Reshaping a nanobody against a FlgN family protein

The surface this nanobody covers belongs to a FlgN family protein from Halobacteroidaceae. It is mostly helical, with a short stretch of loop, and mixes hydrophobic side chains with charged and polar ones.

Target sequence: MVTKLIEILQAEYQIYQELYRLSEEKQEIIIDNRVEDLLEIIEEEQKEVQKIDQLEGKRIDILEKIAAKNSLQEGELSFDKLIELISEPQKSQLQEIRSDILELLEELQEINEINANLIRESLQLTDYTLELLTNSNIGKTNTYQKPGDKGQDSSDQQRRIIDQKV

Starting nanobody: EVQLVESGGGLVQPGGSLTLSCAASGFTFGLYYMAWYRQAPGKKRELVAFINILGSTNYMDSVKGRFTISRDNAKNSVYLQMNSLRAEDTAVYYCAARGLFSFGPSWGQGTLVTVSS

Backbone model:
Amino acid sequence: MVTKLIEILQAEYQIYQELYRLSEEKQEIIIDNRVEDLLEIIEEEQKEVQKIDQLEGKRIDILEKIAAKNSLQEGELSFDKLIELISEPQKSQLQEIRSDILELLEELQEINEINANLIRESLQLTDYTLELLTNSNIGKTNTYQKPGDKGQDSSDQQRRIIDQKV
Amino acid sequence: EVQLVESGGGLVQPGGSLTLSCAASGFTFGLYYMAWYRQAPGKKRELVAFINILGSTNYMDSVKGRFTISRDNAKNSVYLQMNSLRAEDTAVYYCAARGLFSFGPSWGQGTLVTVSS
């Protein structure tokens, strides 16, 4: 079970790496005012996000099984508790992937903030571009508005993730 | 530890609007999945809306087009904009947060929304 958890986390890490690369490319596209390229990169980002959502369902399922196998109630399974339950080499592997993911997500959050600010500075130049970006919610703001984009048709997996809490 | 405080509930007429807020503390907000759940008397708690760490959202079918979840990482806050409210939306609404290594979500205390003429 823990080996499968590590595999899921490694797969998510690769997808977060791709999202970071896309965010770096997006930054250059925004600075250069390349509207068609910006629309294309947003679509690529949305595809990667859908992959993460699918993997999150599997991660939650595995964590639930680990908690049940060890007679742990909701809220009792933590990273420290999980480390107590496993041995090497899985312990070191889990510590490493956790550290790598947390560092990358902080970097991703930071670059997404910069990109959101750059888009806002371009607002008077390309209102249409800003509306498309906020529809995908990639700008990390609470300004997600409904311009009629897709993105929620694969919601069945996300619902199973959430409903498992009961 | 993880603390979630909901606000913005109240009494509203059918067709009205309300904005729920959830203030979060005790964790790195941008690294958590955030959600709104609701529970009407005598019913199971149900997911209303969900937003992941990258800002992707999902809604239950009965609220699509009426409700909008959003997050503001600078303010450590998640919001639920509720429009075109109906009597069946009457419930206690709960903010929830889930981290990468947690078994289940952490919960707020809830805020009551009553839709009544």
């Amino acid at each position: 079970m823990v080996t499968k958890l590590i595999e899921i986390l490694q797969a998510e890490y690769q997808i977060y790496q791709e999202l970071y690369r896309l965010s770096e490319e997006k930054q250059e596209i925004i600075i250069d005012n390349r509207v068609e390229d910006l629309l294309e990169i947003i679509e690529e980002e949305q595809k990667e996000v859908q992959k993460i959502d699918q993997l999150e369902g599997k991660r939650i399922d595995i964590l639930e099984k680990i908690a049940a196998k060890n007679s742990l109630q909701e809220g009792e399974l933590s990273f420290d508790k999980l480390i107590e339950l496993i041995s090497e080499p899985q312990k070191s592997q889990l510590q490493e992937i956790r550290s790598d993911i947390l560092e990358l997500l902080e970097e991703l959050q930071e670059i997404n903030e910069i990109n959101a600010n750059l888009i806002r500075e371009s607002l008077q130049l390309t209102d249409y571009t800003l509306e498309l970006l906020t529809n995908s919610n990639i700008g990390k703001t609470n300004t997600y508005q409904k311009p009629g984009d897709k993105g929620q048709d694969s919601s069945d997996q996300q619902r199973r993730i959430i409903d498992q809490k009961v | 530890e993880v603390q979630l405080v909901e606000s913005g509930g109240g009494l509203v007429q059918p067709g009205g609007s309300l904005t729920l807020s959830c203030a979060a503390s005790g964790f790195t907000f941008g690294l958590y999945y955030m959600a709104w759940y609701r529970q009407a008397p005598g019913k199971k708690r149900e997911l209303v809306a969900f937003i992941n760490i990258l800002g992707s959202t999902n809604y239950m079918d009965s609220v699509k087009g009426r409700f909008t979840i959003s997050r503001d990482n600078a303010k450590n806050s998640v919001y639920l904009q509720m429009n075109s409210l109906r009597a069946e939306d009457t419930a206690v609404y709960y903010c929830a947060a889930r981290g990468l290594f947690s078994f289940g979500p952490s919960w707020g205390q809830g805020t009551l929304v009553t839709v009544s003429s």

All structures and outcomes here are computed, not measured. Numbering runs sequentially along each chain, not by an antibody scheme. Each mutant is made from the running best binder, initially the starting nanobody.

Does the mutant with G30→R and F103→Y weaken or strengthen the predicted association?

Result: It strengthens it greatly and becomes the running best. In CDR1, glycine only grazes target Q109, whereas arginine hydrogen-bonds to it and lies along target L102, L105 and E106. In CDR3, tyrosine keeps the old ring's contacts, adds target L63 and L77, and forms backbone hydrogen bonds with target G75 and L77. The pose shifts too, and neither edit can take sole credit.

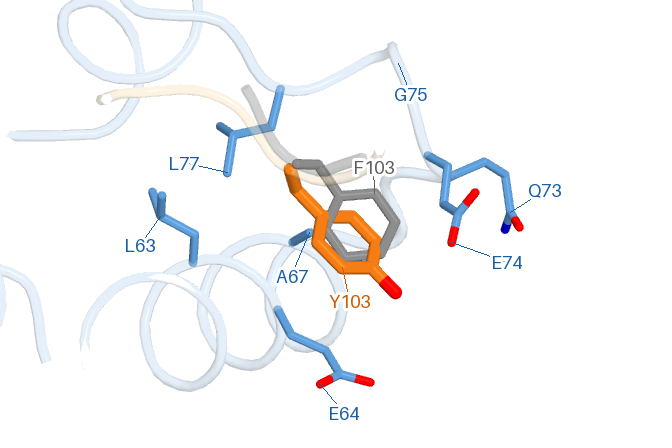
F103→Y beside target L63, E64, E74 and L77, with the old side chain gray, the new one orange and target residues blue. In every panel, a dashed line is a polar contact in that particular model; some don't hold up in repeat predictions, and the text doesn't count them.

Is the modelled effect of F101→Y with S102→T enhancing, neutral or detrimental?

Result: Detrimental to predicted affinity. The CDR3 ring at 101 stays among target L9, F79, L94 and R98 and adds L82, while threonine, like serine, makes only light contact. A hydroxyl may be costly in this largely oily pocket, though the contacts show no clear cause.

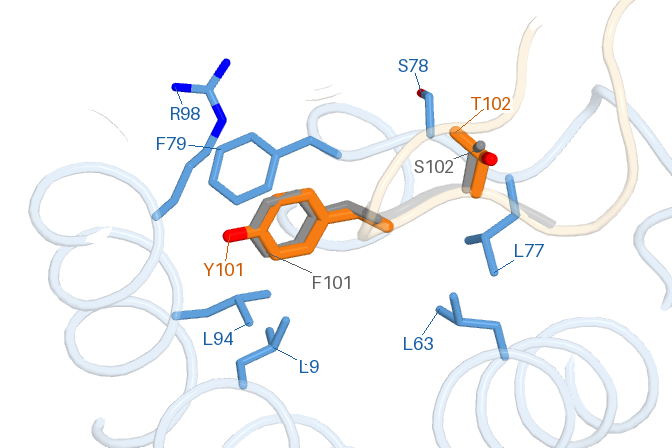
F101→Y and S102→T near target L9, L77, F79 and R98.

Would L100→W with G104→R count as affinity maturation in the model?

Result: No, predicted affinity erodes. In CDR3, tryptophan keeps leucine's backbone bond to target R59 and reaches target E12, Y16, I101 and L105, while arginine gains a salt bridge to target E74. But the pose shifts, and binder T28 and R30 lose contact with target L102. Gains in one loop may come at another's expense.

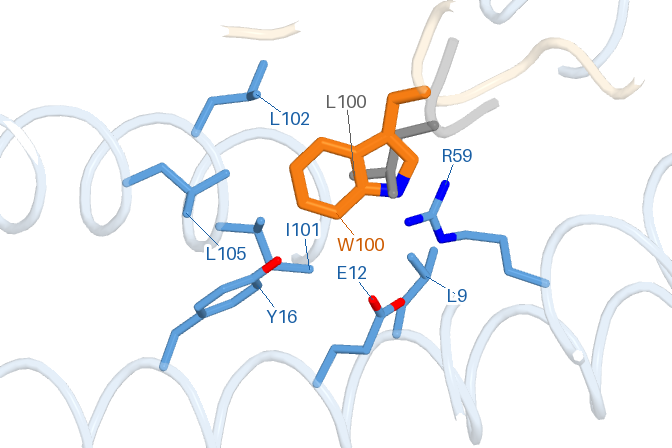
L100→W among target E12, Y16, R59, I101 and L105.

Does Y33→N with I53→V help or hurt predicted binding?

Result: Neither, and the running best stays. The shorter asparagine in CDR1 gives up tyrosine's hydrogen bond to target E56. Valine in CDR2 still meets target L105 and adds a backbone bond to target Q109, while binder Y103 loses its backbone bonds as the pose shifts. The gains and losses plausibly cancel.

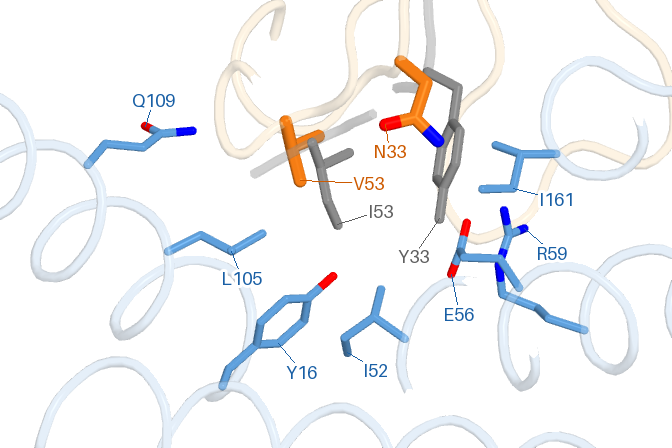
Y33→N and I53→V near target E56, L105 and Q109.

Does the mutant with R30→D and G104→Y show enhanced predicted affinity over the running best?

Result: No, it is greatly diminished. The binder cannot be placed reliably, so its new contacts are unknown. Aspartate lacks arginine's reach toward target Q109 and might repel target E106, while tyrosine might crowd the place where glycine skims target E74.

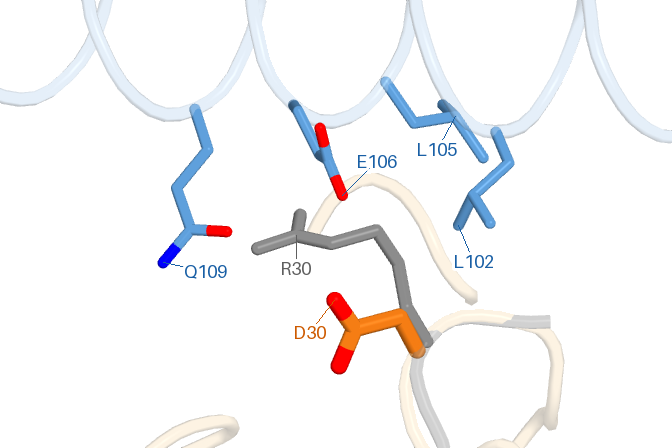
R30→D with target L102, L105, E106 and Q109.

Is the target expected to be bound less tightly after G99→E and F101→S?

Result: Yes, far less tightly in the model. No dependable pose emerges. Serine probably cannot fill the ring's place against target L9 and F79, and glutamate may disturb the CDR3 shape that lets glycine's backbone bond to target R59.

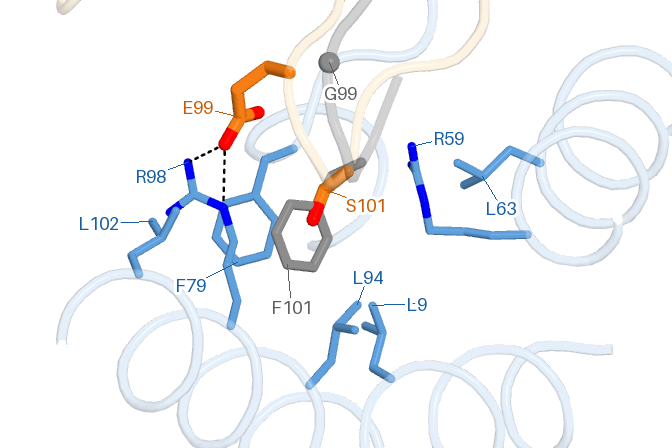
G99→E and F101→S with target L9, R59, F79 and R98.

Do L54→I and F101→N weaken or strengthen the modelled association?

Result: They weaken it greatly. Beforehand, L54 in CDR2 rests on target Y16 and binder F101 occupies the hydrophobic pocket. Afterward the nanobody sits differently, and neither new residue keeps a steady contact. A small polar amide likely makes a poor anchor, although isoleucine's branching may also matter.

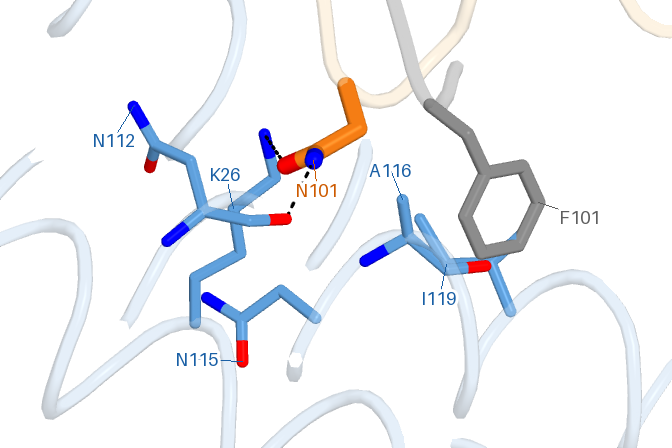
F101→N with target K26, N112, N115 and I119, the old binder overlaid on the new pose.

How would you classify L31→I with G55→M for predicted affinity: enhancing, neutral or detrimental?

Result: Strongly detrimental. Isoleucine keeps target L102 but loses target R98, and its CDR1 neighbours T28 and R30 lose hydrogen bonds. In CDR2, methionine finds no lasting partner where glycine brushed target V166. Branching closer to the backbone at 31 may be enough to unsettle CDR1.

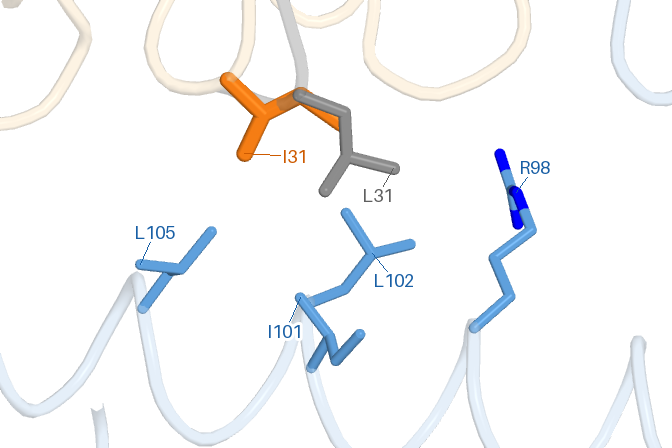
L31→I beside target R98, I101, L102 and L105.

Would Y33→R with F101→D be expected to mature affinity?

Result: No, predicted affinity erodes sharply. Arginine loses tyrosine's hydrogen bond to target E56, despite the complementary charge. Aspartate forms a salt bridge with target R98 and a backbone bond with target F79, but gives up the ring's hydrophobic contacts. Polar bonds seem a poor substitute for filling this pocket.

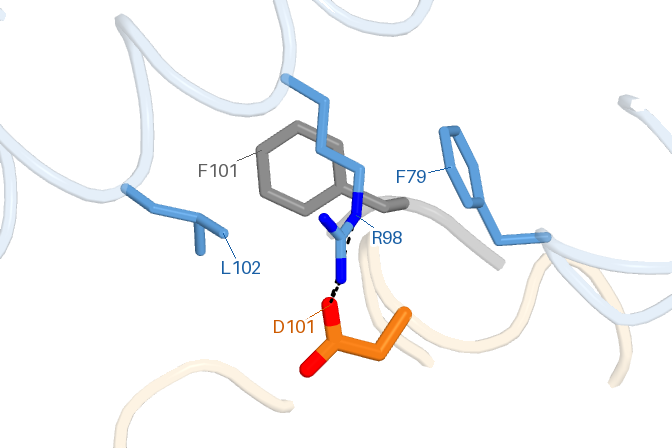
F101→D with target F79, R98 and L102, the old binder overlaid on the new pose.

Does L31→F with Y103→F help or hurt in the model?

Result: It hurts badly. Phenylalanine at 31 trades target R98 for L105 and E106, and binder T28 loses contacts as the pose shifts. The ring at 103 keeps target L63 and L77 but leaves E64, A67, Q73 and E74. Phenylalanine reaches those residues in the starting design, so the missing hydroxyl is unlikely to be the whole explanation.

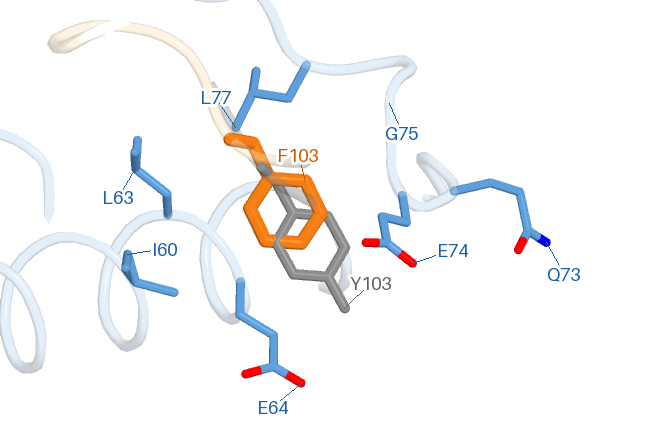
Y103→F beside target L63, E64, E74 and L77.

Do F101→Y and P105→G enhance computed affinity over the running best?

Result: No, they greatly diminish it. Tyrosine keeps the pocket contacts and adds a hydrogen bond to the backbone of target R98. Binder position 105 makes little contact either way, but binder G99 loses its bond to target R59. Replacing rigid proline with glycine may loosen CDR3, compounding any cost of the hydroxyl.

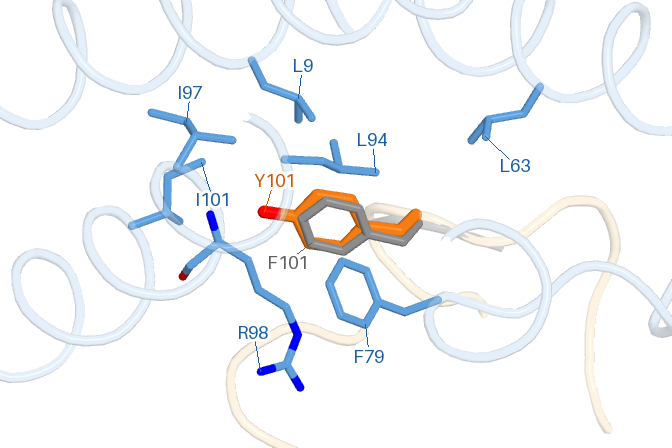
F101→Y among target L9, F79, L94 and R98.

Will the modelled target be held less tightly after Y33→N and S102→D?

Result: No, it is predicted to be held more tightly, and this mutant becomes the running best. Where serine makes only glancing contact, aspartate hydrogen-bonds to the backbone of target F79 and uses its own backbone to bond with target R59. Asparagine again releases target E56, while binder N52 regains a bond to target D53. A carboxylate suits an exposed backbone amide, so D102 is a plausible contributor, but it is not tested alone.

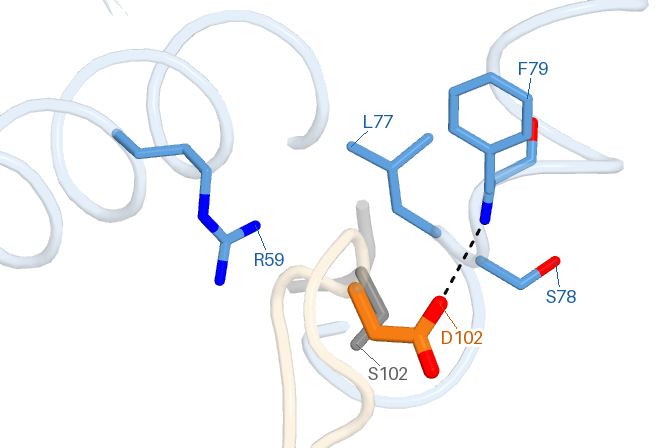
S102→D beside target R59, L77, S78 and F79.

Does the mutant with L54→W and D102→Y weaken or strengthen the predicted association?

Result: It weakens it greatly. The model finds no trustworthy placement. Tryptophan may be too large for leucine's spot by target V49 and V166, and tyrosine removes the carboxylate that engages the backbone of target F79.

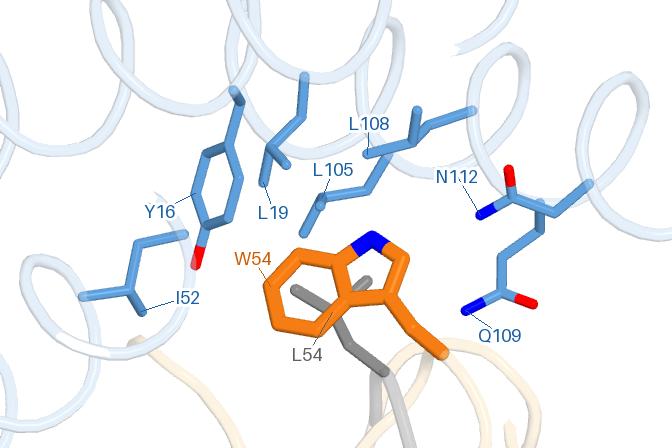
L54→W with target Y16, L19, L105 and L108.

Are L100→P and Y103→P together enhancing, neutral or detrimental in the model?

Result: Strongly detrimental. Proline at 100 keeps the backbone bond to target R59, but proline at 103 cannot cover target I60, E64, A67 and E74 as tyrosine does. Binder F101 and D102 both lose their hold on target F79, suggesting that the prolines distort the stretch between them.

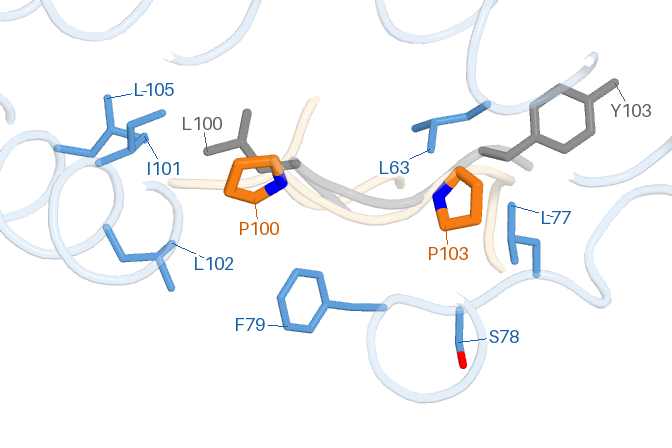
L100→P and Y103→P near target L63, L77, F79 and L105.

Would I53→V with P105→L be considered affinity-maturing in the model?

Result: Yes, predicted affinity matures, and both edits join the running best. Valine keeps target L105 and again adds a backbone bond to target Q109, while binder L54 settles against target Y16 and L108. The new CDR3 leucine touches target E74 less than proline does. A closer CDR2 fit may explain the gain, though I53→V brought no net benefit when paired earlier with Y33→N.

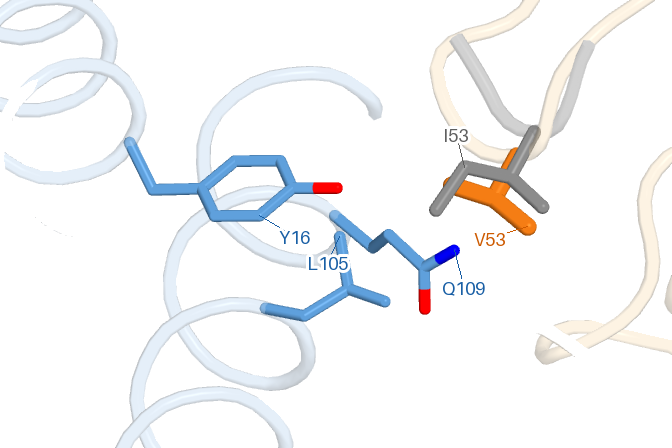
I53→V beside target Y16, L105 and Q109.

Does L100→V with F101→E help or hurt predicted binding?

Result: It hurts greatly. Valine meets target L105 but loses leucine's backbone bond to target R59. Glutamate bonds through its backbone to target R98 yet abandons target L9, F79 and I101. Once more, a charged side chain appears ill suited to this pocket.

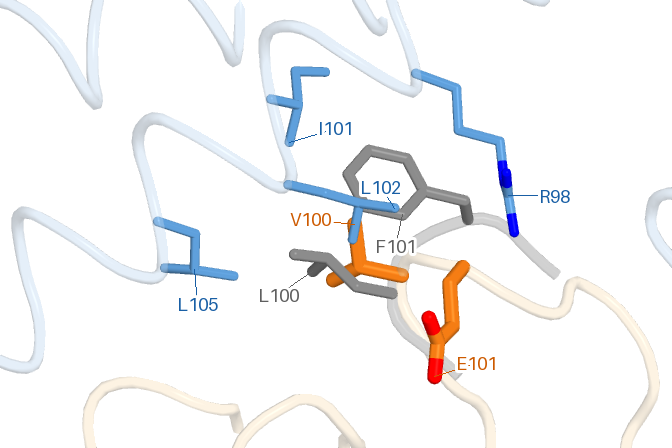
L100→V and F101→E with target R98, I101, L102 and L105, the old binder overlaid on the new pose.

Does the mutant with V53→M and L54→H show enhanced predicted affinity over the running best?

Result: No, it is diminished. Methionine stays on target L105 but loses the backbone bond to target Q109. Histidine hydrogen-bonds to target Y16 and exchanges target L108 for V49. Binder R30, L31 and L100 also lose interactions, which may outweigh the new bond.

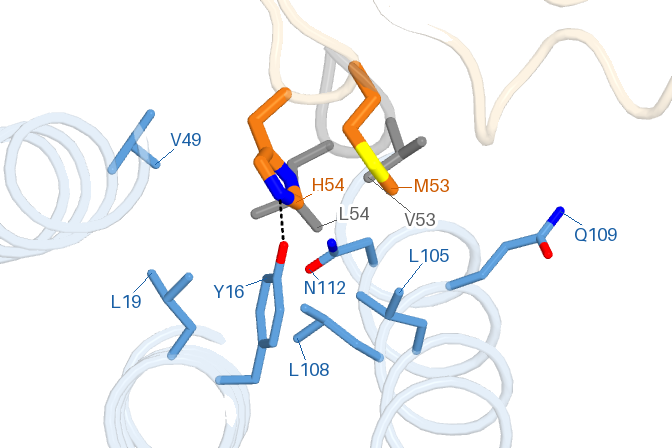
V53→M and L54→H near target Y16, V49, L108 and Q109.

The best design overall carries G30→R, Y33→N, I53→V, S102→D, F103→Y and P105→L. Its interface is confidently modelled, and it is predicted to bind far better than the start.

Its sequence: EVQLVESGGGLVQPGGSLTLSCAASGFTFRLYNMAWYRQAPGKKRELVAFINVLGSTNYMDSVKGRFTISRDNAKNSVYLQMNSLRAEDTAVYYCAARGLFDYGLSWGQGTLVTVSS

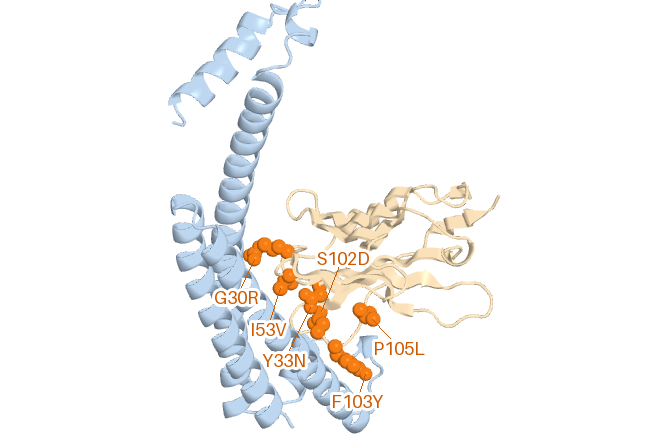
The whole final complex, with the target pale blue, the binder pale orange and side chains that differ from the start as orange spheres.

What, then, does this target want from a binder? Because edits come in pairs, each preference is an inference. In CDR3, the predictions favor phenylalanine at 101, in the pocket formed by target L9, F79, R98, I101 and L102. Beside it they favor aspartate at 102 for the backbone of target F79, and tyrosine at 103 across target I60, L63, E64, A67, E74 and L77. The loop should keep a shape that offers its backbone to target R59.

In CDR1, they favor a long, positive arginine at 30 for target E106 and Q109, with leucine at 31 against target L102. In CDR2, they favor modest hydrophobic side chains: valine at 53 on target L105, and leucine at 54 on target Y16 and L108.

The predictions disfavor every tested mutant that replaces binder F101, even with tyrosine. They also argue against a negative charge at binder position 30, reshaping leucine 31, large rings at 54, 100 or 102, and prolines at 100 and 103. An added hydrogen bond or salt bridge seldom seems worth disturbing the fit of the other loops.